# Mutating a nanobody against an Auritidibacter DUF732 domain-containing protein

Target, the DUF732 domain-containing protein: MRLRHLSLITLATGLALTGCSSGGDDALEDSCEQLQGLPEPADEGFIEQAEEIKNNASDEQLRHGIDQVISMAEILEDHRTGDTSDTDAYAEVVELADDDEFVDGMTYLQDHCEVQF

Starting nanobody, numbered sequentially: QVQLVESGGGLVQAGDSLRLSCAASGRTLYTLLAGWFRQALGKEREFVAVIIWFDGSTYYTDSVKGRFTISRDNAKNTVYLQMNSLKPEDTAVYYCARSPRLDLSLLEREGLYDYWGQGTQVTVSS

Folding the sequences together gives this model.
Amino acid sequence: MRLRHLSLITLATGLALTGCSSGGDDALEDSCEQLQGLPEPADEGFIEQAEEIKNNASDEQLRHGIDQVISMAEILEDHRTGDTSDTDAYAEVVELADDDEFVDGMTYLQDHCEVQF
Amino acid sequence: QVQLVESGGGLVQAGDSLRLSCAASGRTLYTLLAGWFRQALGKEREFVAVIIWFDGSTYYTDSVKGRFTISRDNAKNTVYLQMNSLKPEDTAVYYCARSPRLDLSLLEREGLYDYWGQGTQVTVSS
């Protein structure tokens, strides 16, 4: 059961940027700024923060891109917790990076949010 | 197409430091590797340093270990090379490069990298 972090993060970061970001295209820009503030995908806490940004985003392509970086971060988390070797983790990321959905999602983040994970 | 633009080169004295930057602009493919190569006058272009983008692991050619540090910034889509304790033999044109491929046995090979900058001159006078 991996529930101990969800309730805390939801309360701490649920105060959305309701001010200058309430315009339509401003909502996409606010999500991009939040993505730019994420820690490294290999860091503890990345997945929880990225999921919160995704859950608050309405742009389907942005949500898809965030899902792709979360998939990569999950591979890196499994490696950090000792369940996979360096070689296995790198092979899993390379396999993910060959997937058209991953490349399309990551390219969307680069093009629209100017962030490279 | 992706455009990689180096900056930060120049003329310095031996022992000085320089920081090179490489910004990516335009549409890019996903980057697994970002690195630096250099070419001294009359020589083949040689590997200097590489970073694996997603986990930050770094690899260096022996002659720069301990003096040069490669890093990257996700939010700026930018790669850096901090060059300390510069020597005249570091004089070269420095090129940044990126690849959407990862092969740990080929990190030092130019052919692994698909995108290249124009180069920036670093000159270290004795």

All structures and binding outcomes here were computed, and none was tested experimentally.

## Mutant 1

Together, p.Thr28Asp and p.Thr31Arg sharply impaired predicted binding relative to the starting nanobody. These CDR1 threonines had hydrogen-bonded to the target, Thr28 to Gln110 and Thr31, through its backbone, to Gln116. The two new charges may have disturbed the loop, but no reliable pose emerged to show how.

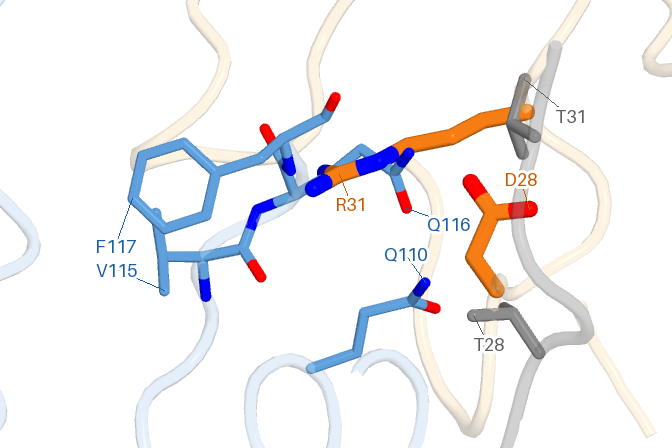
p.Thr28Asp and p.Thr31Arg, overlaid on the earlier pose near target Gln110, Gln116 and Phe117, with old side chains gray, new ones orange and target residues blue. Throughout, dashed lines are the polar contacts of just the one model drawn; the text counts only contacts that most of the models share.

## Mutant 2

With p.Leu29Gly and p.Ser57Asn, estimated affinity rose, and this mutant became the incumbent. In CDR2, Asn57 kept the serine's hydrogen bond to target Tyr90. In CDR1, Leu29 had only grazed target Gln110, and Gly29 brushed Thr107 and Gln116 instead. Glycine may have let the loop settle, though the contacts hardly explained the gain.

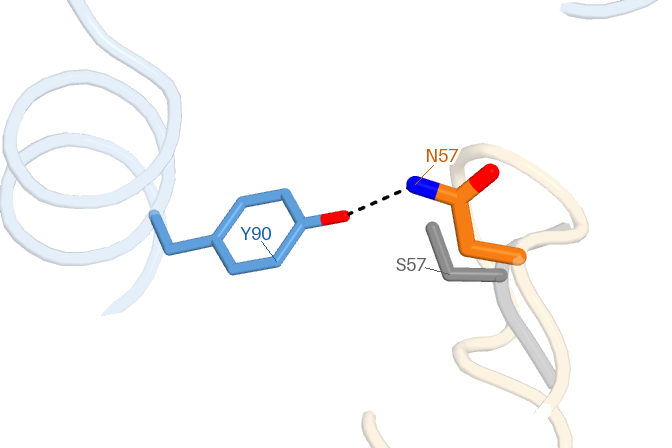
p.Ser57Asn beside target Tyr90.

## Mutant 3

Combining p.Tyr30Arg and p.Phe54Leu was predicted to weaken binding greatly. Tyr30 had rested against target Ala97, Phe102, Met106 and Phe117, hydrogen-bonding to the Phe117 backbone, while Phe54 had covered target Met72, Leu76, Tyr90 and Val93. The mutant could not be placed confidently. I suspected the cost of putting arginine in a greasy site, but both rings had gone at once.

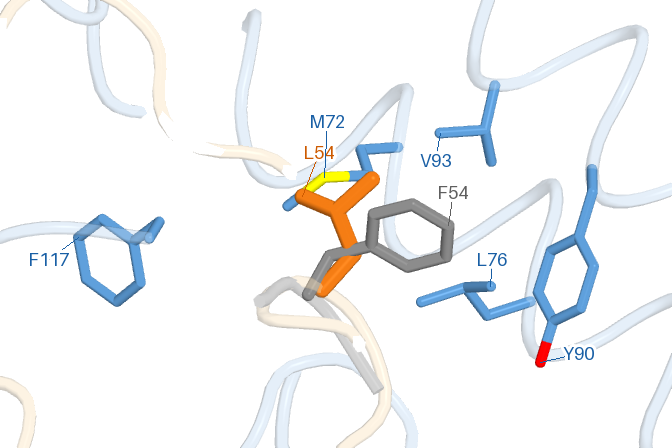
p.Phe54Leu among target Met72, Leu76, Tyr90 and Val93.

## Mutant 4

The mutant with p.Thr28His and p.Leu32Trp was expected to bind more weakly than the incumbent. His28 lost the hydrogen bond to target Gln110. Trp32 extended the leucine's contact with target Ala97 to Val93 and Phe102, but binder Tyr30, Asp55 and Leu102 each lost some packing, suggesting that the indole crowded the interface.

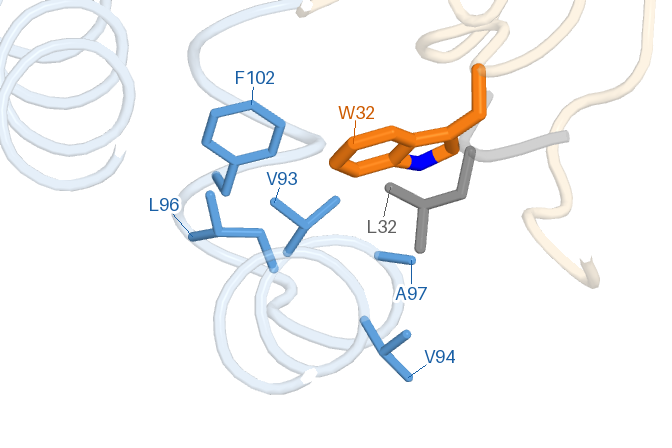
p.Leu32Trp near target Val93, Ala97 and Phe102.

## Mutant 5

The binder bearing p.Tyr30Phe and p.Leu32Phe underperformed the incumbent in the prediction. Phe30 still occupied the hydrophobic site but, lacking a hydroxyl, lost the hydrogen bond to target Phe117, along with the packing there. Phe32 added target Val93 and Val94, while framework Asn74 lost its bond to target Glu40. Extra nonpolar contact apparently did not repay the missing polar bonds.

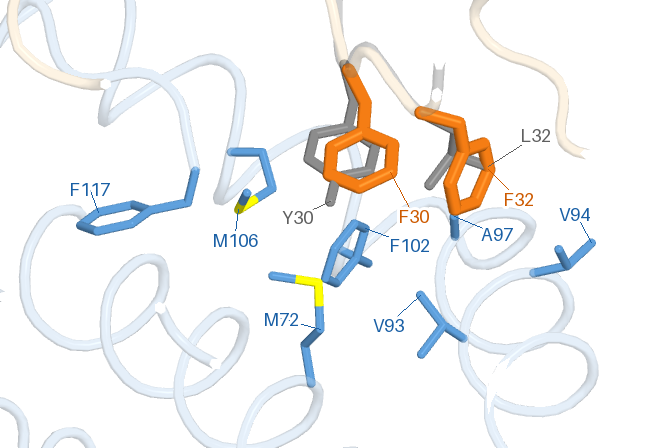
p.Tyr30Phe and p.Leu32Phe with target Val93, Ala97, Phe102 and Phe117.

## Mutant 6

In modelled binding, p.Trp53Arg with p.Phe54Ile was inferior to the incumbent. Ile54 retained all four of the phenylalanine's partners. Arg53 still touched target Phe117 and hydrogen-bonded to Gln116, but lacked the tryptophan's packing on that glutamine. Binder Thr31 and Asn74 also lost contacts with it, and Thr28 released target Gln110, so this edge of the interface seemed to have loosened.

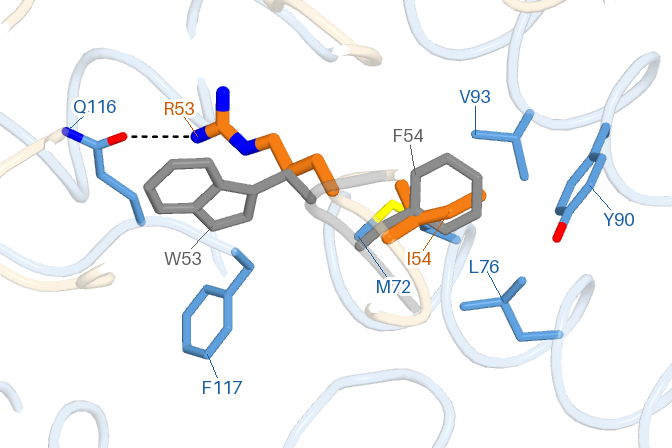
p.Trp53Arg and p.Phe54Ile near target Met72, Tyr90, Gln116 and Phe117.

## Mutant 7

Introducing p.Leu32Ile and p.Phe54Thr severely impaired computed binding, and no trustworthy pose remained. Threonine brought a hydroxyl to the largely nonpolar patch around target Met72, Leu76 and Val93, while isoleucine moved a branch nearer the backbone opposite target Ala97. Either could have been responsible.

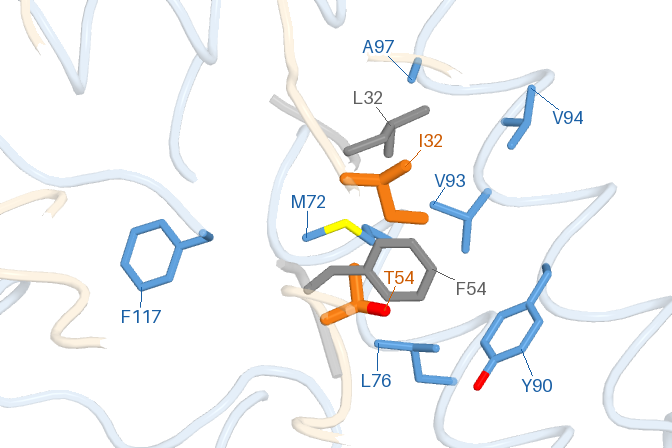
p.Leu32Ile and p.Phe54Thr near target Met72, Leu76, Val93 and Ala97.

## Mutant 8

For p.Gly29Glu with p.Tyr30Arg, estimated affinity fell far below the incumbent's. Glu29 found no stable partner. Arg30 kept only target Ala97, giving up Phe102, Met106 and both interactions with Phe117, and binder Thr31 and Asn74 each lost a hydrogen bond. Both Arg30 mutants had now fared very poorly, consistent with this site preferring an aromatic ring.

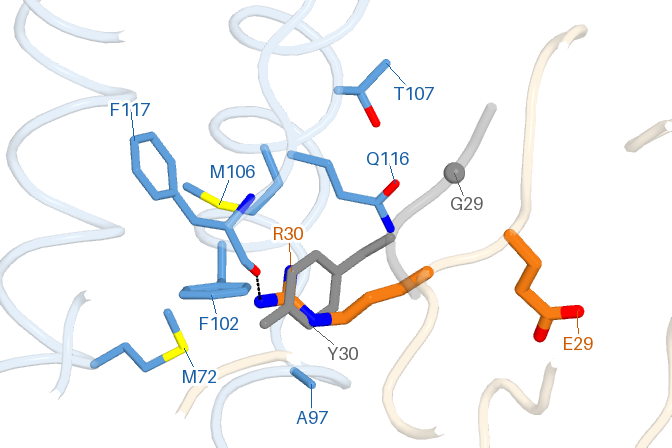
p.Gly29Glu and p.Tyr30Arg near target Ala97, Phe102, Met106 and Phe117.

## Mutant 9

The pair p.Phe54Tyr and p.Leu102Phe was predicted to weaken binding markedly. Both residues kept their partners, which for CDR3 position 102 were target Tyr90 and Val94. However, binder Asp55 lost its hydrogen bond and packing with Tyr90, and Thr31 lost its bond to target Gln116. The added bulk around Tyr90 may have displaced the aspartate.

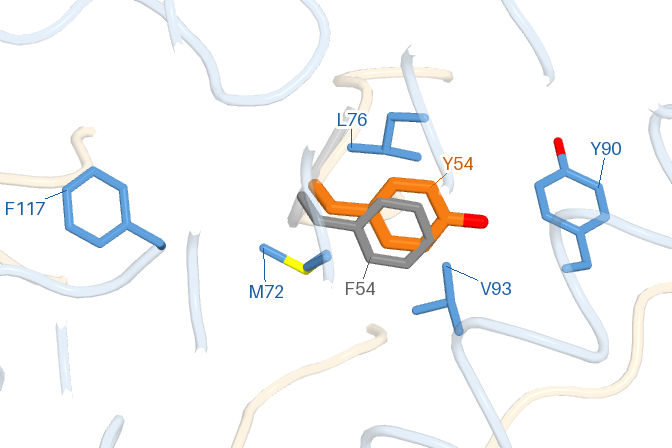
p.Phe54Tyr among target Met72, Leu76, Tyr90 and Val93.

## Mutant 10

With p.Gly29Ala and p.Leu102Arg, the expectation was much weaker binding than the incumbent's. The complex could not be modelled with confidence. Arginine plausibly suited the leucine's nonpolar seat on target Tyr90 and Val94 poorly, although losing glycine's flexibility in CDR1 could also have mattered.

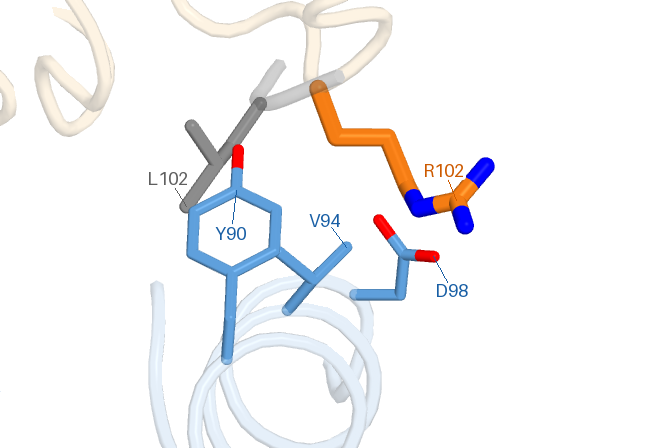
p.Leu102Arg near target Tyr90, Val94 and Asp98.

## Mutant 11

The binder carrying p.Arg27Pro and p.Leu102Ile fell short of the incumbent in predicted binding. Proline removed CDR1's salt bridge to target Asp111 and made no lasting contact of its own. Ile102 left target Tyr90 and only skimmed Val94. Either loss could have accounted for the decline.

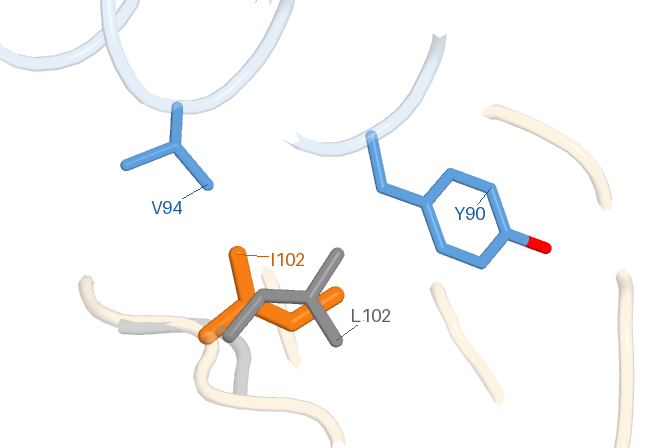
p.Leu102Ile beside target Tyr90 and Val94.

## Mutant 12

In computed binding, p.Phe54Val with p.Pro100Thr was superior, and this mutant became the incumbent. Val54 kept target Met72, Leu76 and Val93 but let go of Tyr90, while CDR3 position 100 made no persistent contact before or after. The pose shifted: binder Tyr30 gained target Met72 and Leu32 gained Val94, whereas Thr28, Thr31 and Trp53 lost their hydrogen bonds to target Gln110 or Gln116. The smaller valine, or a loop freed of proline, may have allowed closer seating on the helices.

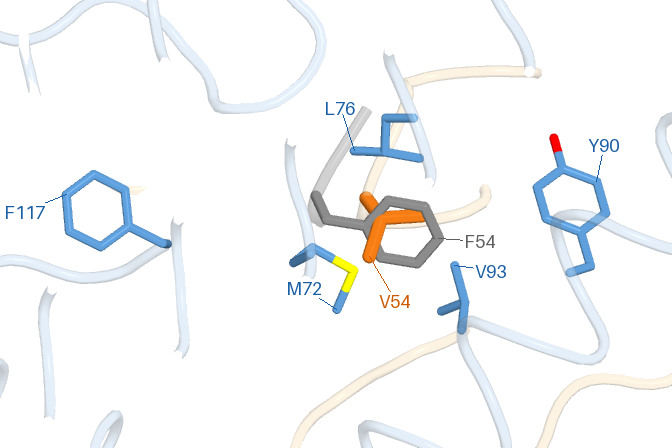
p.Phe54Val among target Met72, Leu76, Tyr90 and Val93.

## Mutant 13

Adding p.Val54Ile and p.Asn57Thr badly impaired predicted binding. As the pose moved, Ile54 traded target Met72 for Tyr90, and Thr57, perhaps too short, lost the asparagine's hydrogen bond to Tyr90. New bonds from framework Asn74 and Asn77 to target Glu40 and Gln116, respectively, evidently did not compensate.

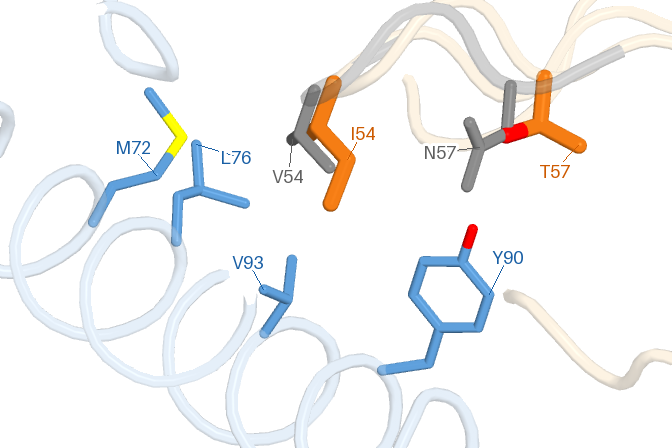
p.Val54Ile and p.Asn57Thr near target Met72, Leu76, Tyr90 and Val93.

## Mutant 14

With p.Arg27Gly and p.Leu102Ile, estimated affinity stayed close to that of the incumbent, which was retained. Arg27 by now only grazed target Thr107, so glycine had little contact to lose. In a shifted pose, Ile102 held target Tyr90 and added Val94. Unlike mutant 11, this one sacrificed neither a salt bridge nor the Tyr90 packing, which might explain the milder result.

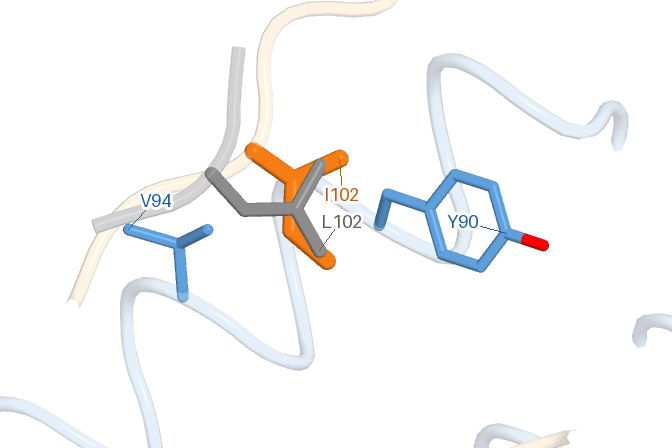
p.Leu102Ile beside target Tyr90 and Val94.

## Mutant 15

Together, p.Asp55Tyr and p.Asn57Val were predicted to weaken binding substantially. Tyr55 packed against target Leu76, His79 and Tyr90 and hydrogen-bonded to His79, but both CDR2 hydrogen bonds to Tyr90 disappeared, as valine's side chain cannot form one. The pose shifted, and Val54 lost target Val93. Renewed contacts with target Gln116 from binder Tyr30 and Trp53 seemed a poor exchange.

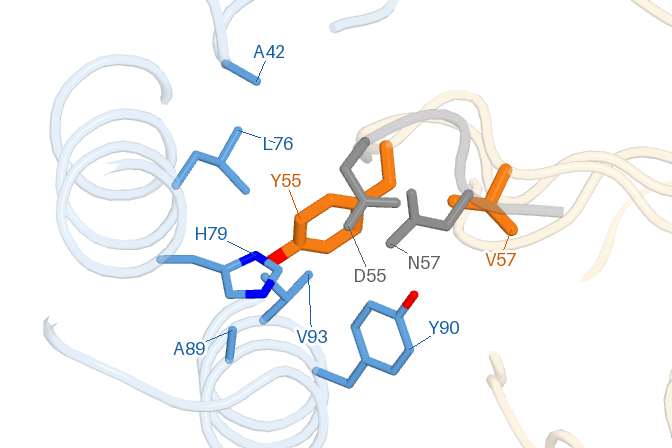
p.Asp55Tyr and p.Asn57Val near target Leu76, His79 and Tyr90.

## What the predictions favored

The best design was mutant 12, carrying p.Leu29Gly, p.Phe54Val, p.Ser57Asn and p.Pro100Thr. Its predicted binding far exceeded the starting nanobody's, with moderate confidence in the interface.

Final sequence: QVQLVESGGGLVQAGDSLRLSCAASGRTGYTLLAGWFRQALGKEREFVAVIIWVDGNTYYTDSVKGRFTISRDNAKNTVYLQMNSLKPEDTAVYYCARSTRLDLSLLEREGLYDYWGQGTQVTVSS

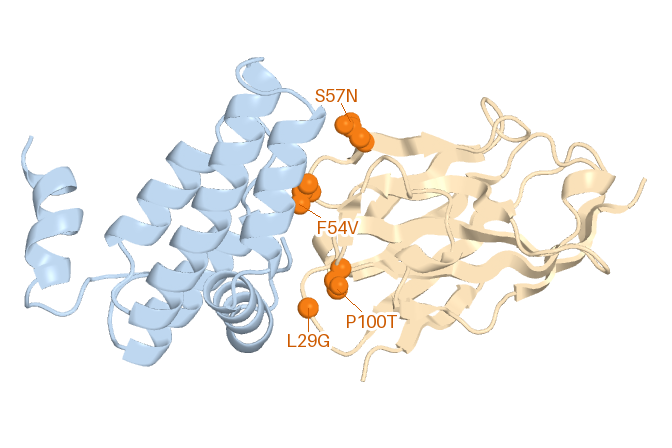
The final complex, with the target pale blue, the binder pale orange and side chains differing from the start as orange spheres.

Because mutations came in pairs, single-position preferences remained inferences. The predictions favored surrounding target Tyr90 with hydrogen-bonding side chains, binder Asp55 and Asn57, and aliphatic ones, Ile52, Leu102 and Leu104. They favored tyrosine at binder position 30, its ring against target Met72, Ala97, Phe102 and Phe117 and its hydroxyl available to the Phe117 backbone. Modest nonpolar residues suited the helical surface: binder Val54 on target Met72, Leu76 and Val93, and Leu32 on target Val94 and Ala97. Framework Arg72 supplied a salt bridge to target Glu40, and both gains retained glycine at binder position 29.

The predictions argued against arginine at binder positions 30 and 102, aromatic bulk at 32, hydroxyl-bearing residues at 54, and any change that cost a hydrogen bond to target Tyr90.